# Designing a minibinder for a bacterial CENP-V/GFA domain protein

The site on this bacterial CENP-V/GFA domain-containing protein poses a problem of mixed chemistry. Its strands offer nonpolar side chains interspersed with glycines and charged residues, while its loops expose backbone groups that need hydrogen-bond partners. A binder has to cover the nonpolar surface and compensate for the water it displaces from the polar groups. All structures and binding effects described here are computed, and none has been measured.

Target sequence: MRSRTATCSCGQLRIEVQGEPLGIGVCHCLACQRRTGSVFAALAGFAAPYKVYGTAIEYVRVGDQGAKFRFRFCPVCGTNLFHTEEGGDESSVGVAVGGFADPTFPPPQDSVYDCRRHSWVQLPPGTTIYEKNPL

Starting minibinder, 81 residues: GPLTSAEVLDRFVREPERELSEEGLAFLAGAYERFAARVRKRMREENPEAVRARLETPEERARLERRILAAFIAYLIFGVD

Predicted starting complex, target first:
């Protein structure tokens, strides 16, 4: 069983996850762009159990269908490191791929909200592309 | 090549030795079933003609199931619904 740790820029907020990701992808939606300050969010999902070390502050966003997503940031350095859905904390976690600081981390399999992708951003061959939500 | 939505489901439903606890796997399978039921209900209520069209052939039904799984994975990964 492989363990991976994602860490904020200053090191005080960390999350240790187990096993292979449930999925890896990029989201181009404007909320993800604003939250990360980048042109997309690159995220990997992991099943419980996971372990959090350090202190996080939260930003709660209500999604288009009413789900509440709790995004965790380091209060010292500002890194948005991981998020959960309210009521789903014990099931899974979404982790910012950049937090692993590992350029050998596997590439994305899915790209969502391609309608918001910056035209100069290219995706790996074979990535499944959705204009918005995959539905 | 890249994993499809169906292959992602296979990974955590059929291969529990791939580092998921039995409890964790049961929660994920249940979460998927509840998510899929909500999606199908919403689709029928909002656009029943489109739903009927997507169920006309085995191929269209399979495509719909793959897209529901992909939506579930996006929901878990990205915090989008």
């Amino acid at each position: 069983m492989r363990s991976r740790t994602a860490t904020c820029s200053c090191g005080q907020l960390r999350i240790e996850v187990q096993g292979e990701p449930l999925g890896i992808g990029v989201c181009h939606c404007l909320a993800c762009q604003r939250r990360t300050g980048s042109v997309f969010a690159a995220l990997a999902g992991f099943a419980a159990p996971y372990k959090v070390y350090g202190t996080a502050i939260e930003y709660v966003r209500v999604g288009d269908q009413g789900a509440k997503f709790r995004f965790r940031f380091c209060p010292v350095c500002g890194t948005n490191l991981f998020h959960t859905e309210e009521g789903g904390d014990e099931s899974s976690v979404g982790v910012a791929v950049g937090g692993f600081a590992d350029p050998t981390f596997p590439p994305p399999q899915d790209s969502v909200y391609d309608c918001r992708r910056h035209s100069w951003v290219q995706l790996p061959p074979g990535t499944t592309i959705y204009e918005k939500n995959p539905l | 090549g890249p994993l499809t939505s169906a292959e992602v489901l296979d990974r955590f439903v059929r291969e529990p030795e791939r580092e998921l606890s039995e409890e964790g796997l049961a929660f994920l399978a249940g979460a998927y079933e509840r998510f899929a039921a909500r999606v199908r209900k919403r689709m029928r209520e909002e656009n029943p003609e489109a739903v009927r069209a997507r169920l006309e052939t085995p191929e269209e039904r399979a495509r719909l199931e793959r897209r529901i799984l992909a939506a579930f994975i996006a929901y878990l990964i990205f915090g989008v619904d």

In the starting model, most contacts come from the binder's helix 4 and the tail after it. Binder I77 and F78 lie on the target's strands, and binder D81 hydrogen-bonds to the backbone of target D64 through A67. Binder F12 and L28 cover target L22, while helices 2 and 4 together meet target P134 and L135. Each design is compared with the parent sequence, meaning the best one up to that point. Substitutions are always in the binder.

## The end of helix 4 and the tail

G79→E comes out behind in the prediction. In the parent, the glycine's backbone hydrogen-bonds to target R61 and H83, whereas the variant cannot be placed reliably on the target. Glutamate might seem a natural partner for that arginine, but the position may lack room for a side chain or need glycine's backbone flexibility.

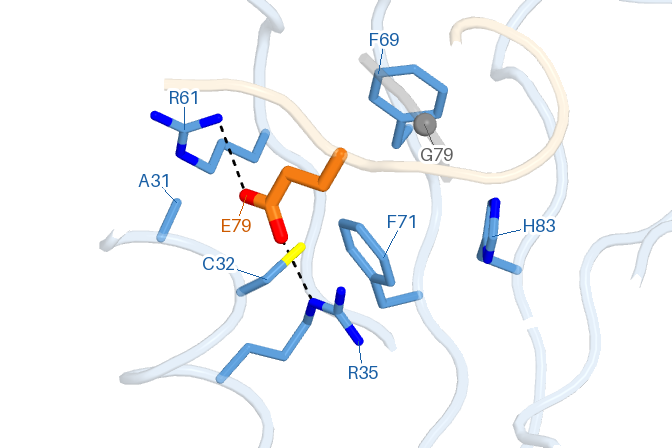
G79→E beside target R61, F69, F71 and H83, with the old side chain gray, the new one orange and target residues blue. Only one of the repeated predictions is pictured each time, with dashes for its possible hydrogen bonds; a bond that most other predictions lack is treated as absent in the text.

With L76→F, predicted affinity is lower. The leucine only grazes target L22, H83, S92 and G94, and the phenylalanine design has no dependable binding geometry. Light contact need not mean spare room, and a rigid ring may not fit here.

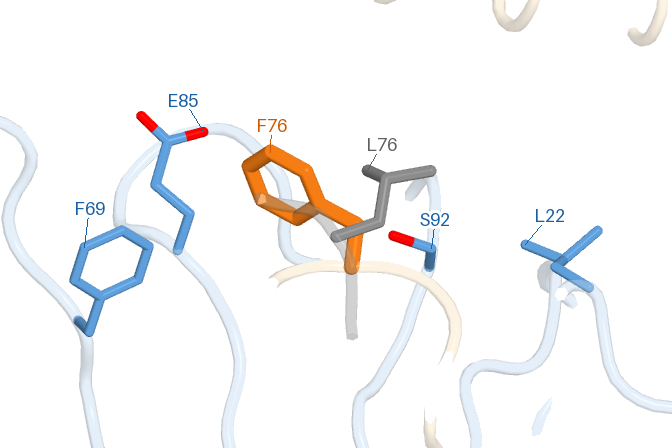
L76→F laid onto the parent's pose, with target L22, F69, E85 and S92.

A71→R/A74→I/G79→Y is a predicted loss. The parent's A71 and A74 rest against target L135 and P134, respectively, and G79 bonds to target R61 and H83. All three small residues become bulky, so crowding is plausible, but the modelled complex is uncertain and no single substitution can be blamed.

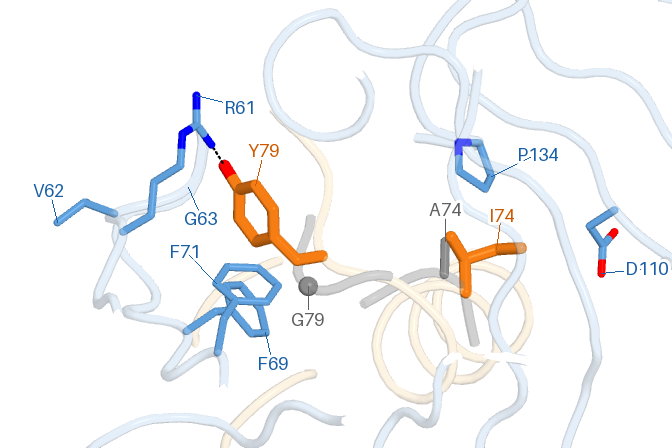
G79→Y and A74→I, with target R61, F69, F71, D110 and P134.

## The loop after helix 1 and the face of helix 4

E19→R leaves predicted affinity about the same. The glutamate sits in a loop that brushes target M1, G19 and E20. Reversing its charge near an acidic target residue brings no evident benefit, although the variant's placement is too uncertain to show what the arginine does.

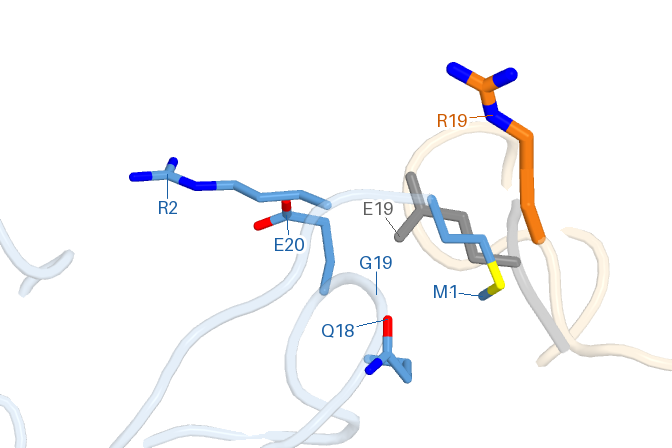
E19→R near target M1, R2, G19 and E20.

E19→D is also level with the parent by the score. The shorter acid settles against target M1 without a computed advantage, suggesting that this peripheral position contributes little. E19 is retained.

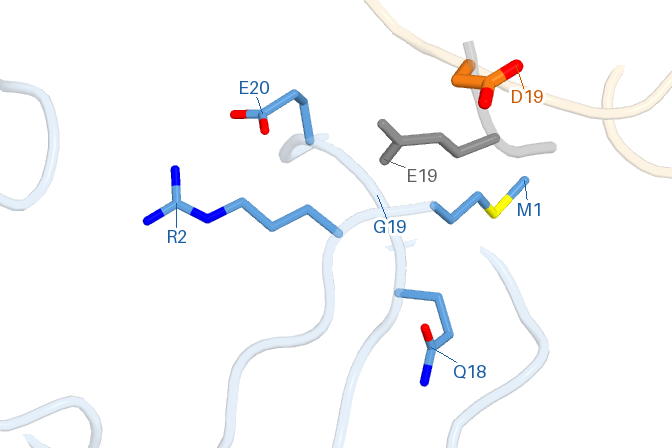
E19→D near target M1, R2, G19 and E20.

E19→R/R67→Y/I77→F is inferior by the score. In the parent, R67 hydrogen-bonds to the backbone of target P134, while I77 fits against target G23, L43 and A44 and bonds through its backbone to target H83. The variant yields no trustworthy complex. Since E19→R is neutral alone, the cost probably comes from one or both new aromatic rings. The starting sequence remains the parent.

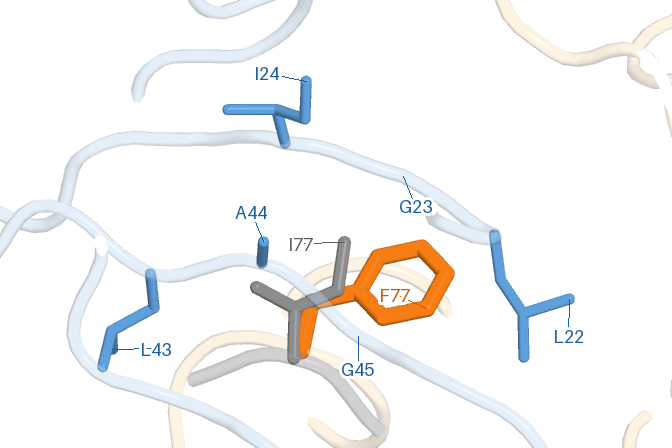
I77→F, with target L22, G23, L43 and A44.

Y75→F comes out ahead in the prediction. The tyrosine lies against target F69 and E85 and hydrogen-bonds to the latter. Phenylalanine gives up that bond, keeps both neighbors and adds target A67. Elsewhere, binder R18 gains a hydrogen bond to the backbone of target P21, and binder L76 meets target S92. The ring appears to be the useful part, and the hydroxyl's bond may not repay the cost of shedding water. F75 is carried forward.

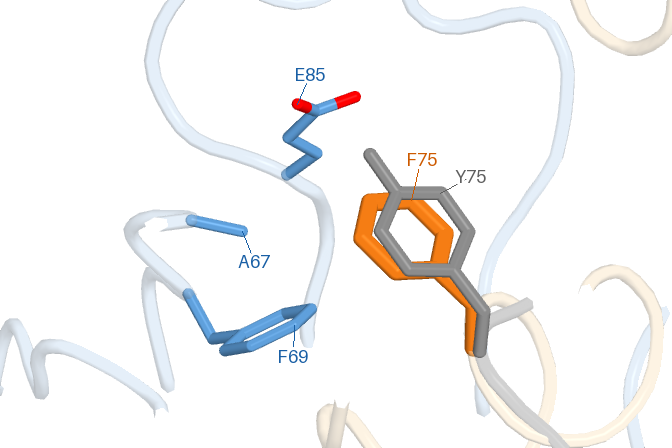
Y75→F, with target A67, F69 and E85.

## Helix 2 and the binder's N-terminus

Predicted affinity is higher with F27→L. The phenylalanine in helix 2 touches target A48 and S91, while leucine keeps only the serine. The contacts alone do not explain the gain, though a smaller, more flexible nonpolar side chain may let the helix seat more comfortably. This design becomes the parent sequence.

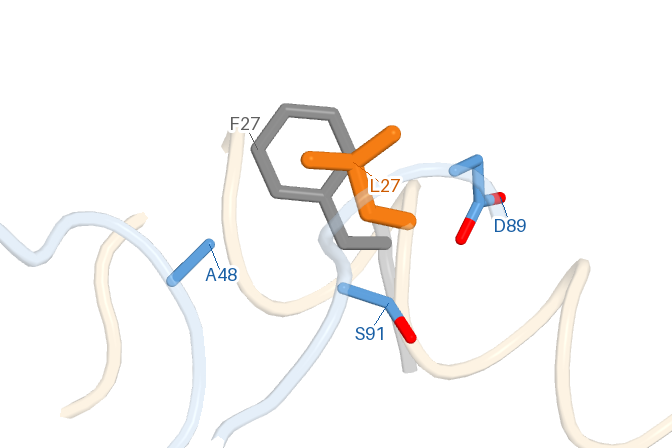
F27→L, with target A48, D89 and S91.

P2→E makes no appreciable difference in the prediction. Neither residue has a lasting contact with the target, and P2 stays.

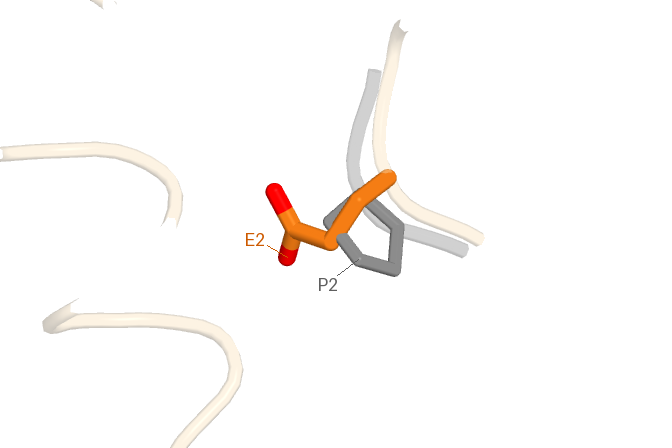
P2→E, with no target residue close enough to be drawn.

L27→Y brings a predicted loss. Tyrosine still reaches target S91, but the hydrogen bonds from binder R18 to target P21 and from the backbone of binder L76 to target H83 disappear. As with phenylalanine, an aromatic ring seems to suit this position less well than leucine, perhaps because it shifts neighboring parts of the binder.

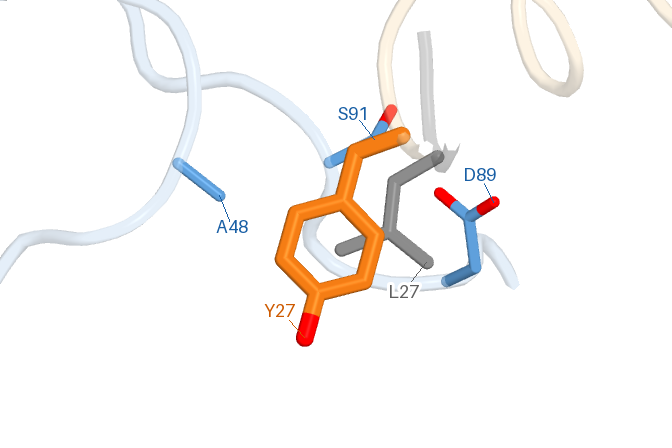
L27→Y, with target A48, D89 and S91.

L27→P falls behind the parent in the prediction. Proline only skims target D89 and S91. Binder A71 picks up target P134, but binder F12 leaves target L22, and binder R18 loses its bonds to the backbone of target P21 and L22. Proline lacks the amide hydrogen that a helix relies on, so it may distort helix 2. L27 is kept.

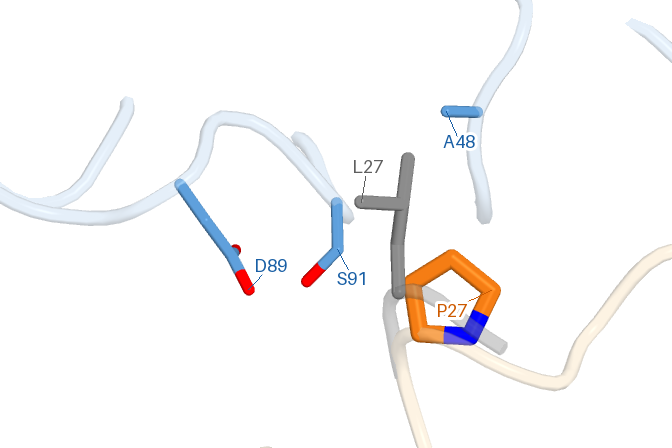
L27→P, with target A48, D89 and S91.

## Helix 4 and the target's C-terminal loop

For R67→L/L76→Y/F78→M, predicted affinity is lower, and the binder docks differently. Position 67 moves from target P134 and L135 to A47 and S91. Position 76 leaves target H83 and S92 for D110, Y130 and P134, hydrogen-bonding to the aspartate. Where F78 covers target G25, V26, C27, L43 and V112, methionine keeps only L43 and finds new target partners, including C32, F69 and F71. These contacts reflect a rearranged complex and say little about any one substitution.

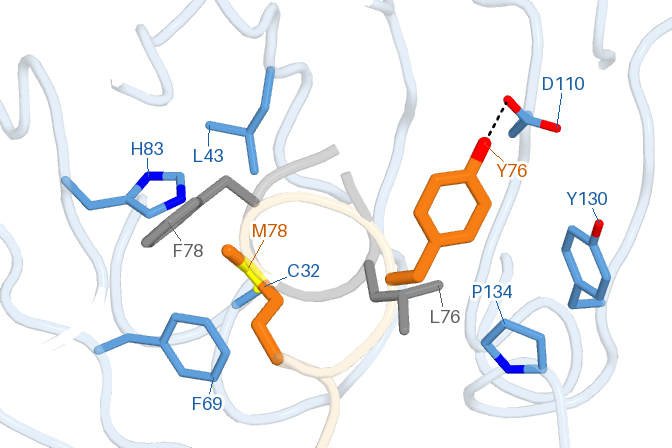
F78→M and L76→Y with the parent laid onto the new pose, showing target C32, L43, F69, H83, D110, Y130 and P134.

A70→Y roughly ties with the parent by the score. Both side chains lie against target P134, and binder L20 gains contact with target A47. The position seems to have room for a large ring without profiting from it, and the parent is unchanged.

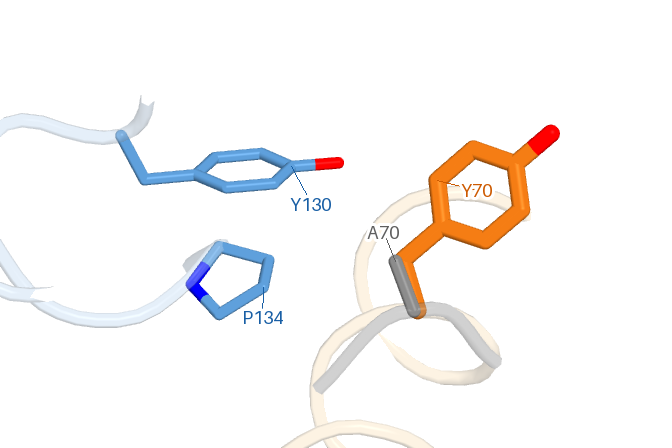
A70→Y, with target Y130 and P134.

E17→P/A70→S/L76→F produces a large predicted loss. In the parent, E17 lightly touches target E20, A70 meets target P134, and L76 contacts target S92 while its backbone bonds to target H83. No reliable arrangement emerges for the variant. L76→F is a likely contributor, given its earlier result alone, but the proline and serine may add to the cost.

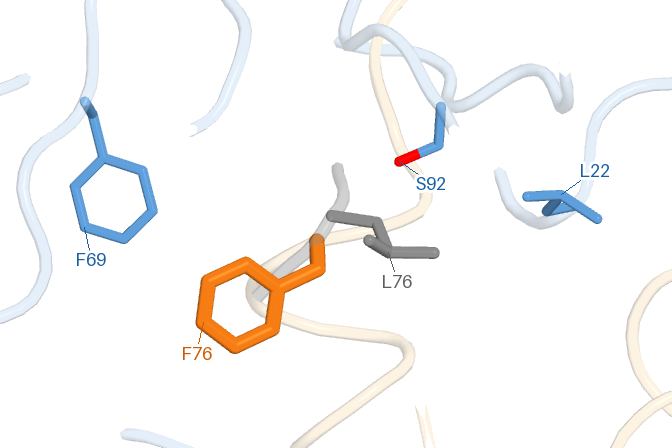
L76→F laid onto the parent's pose, with target L22, F69 and S92.

By the score, I68→Y is inferior. Tyrosine makes fuller contact with target L135, which isoleucine scarcely reaches, and binder D81 gains contact with target F69. However, binder R34 loses its salt bridge to target D89, and binder L76 loses its backbone bond to target H83. The added packing appears not to make up for these polar interactions.

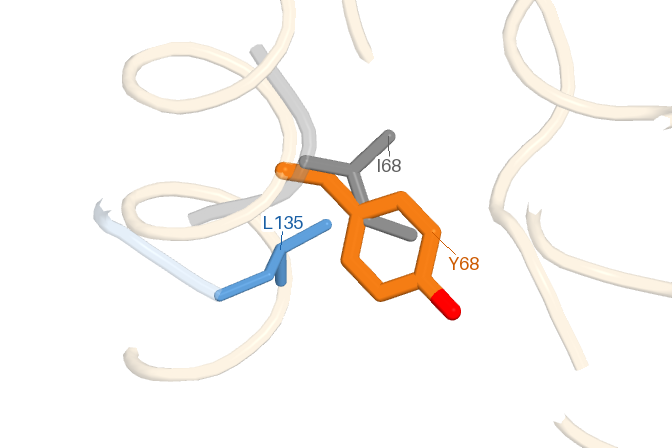
I68→Y, with target L135.

S5→A/P16→G/A70→L gives a predicted gain and is carried forward. Positions 5 and 16 in helix 1 have no persistent target contact before or after, and leucine at 70 lies against target P134 as alanine does. Binder R18 now rests on target L22 while binder F12 loses that contact, and binder L20 meets target A47. Leucine may complement the target's proline better than alanine or tyrosine, or the helix 1 substitutions may reposition the following loop. No design separates these possibilities.

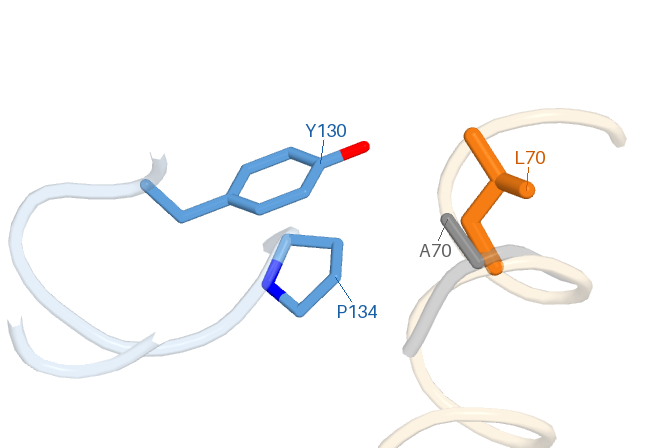
A70→L, with target Y130 and P134.

## The whole interface

The best design carries S5→A/P16→G/F27→L/A70→L/Y75→F. Its predicted affinity is far higher than that of the starting sequence, and its interface is modelled with confidence.

Final sequence: GPLTAAEVLDRFVREGERELSEEGLALLAGAYERFAARVRKRMREENPEAVRARLETPEERARLERRILLAFIAFLIFGVD

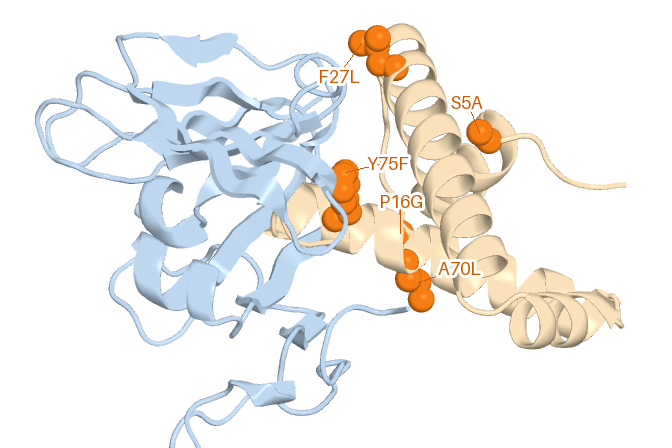
The final complex, with the target pale blue, the binder pale orange and side chains that differ from the start as orange spheres.

The predictions favor a closely fitted nonpolar end to helix 4. Binder F75 lies on target A67, F69 and E85, binder L76 on target L22 and S92, and binder I77 and F78 on the strands around target L43. The backbones of binder L76, I77 and G79 bond to target H83, with G79 also reaching target R61. Binder R18, R67 and D81 supply partners for the backbone of the target's loops, although no single substitution tests them.

Phenylalanine is favored over tyrosine at binder position 75, and leucine over aromatics or proline at 27. Position 70 accepts larger side chains, with leucine supported only alongside A5 and G16, while positions 2 and 19 show little response. The predictions argue against glutamate at 79, phenylalanine at 76 and tyrosine at 68. Less firmly, since the evidence comes from combined substitutions, they favor keeping alanine at 71 and 74, isoleucine at 77 and phenylalanine at 78.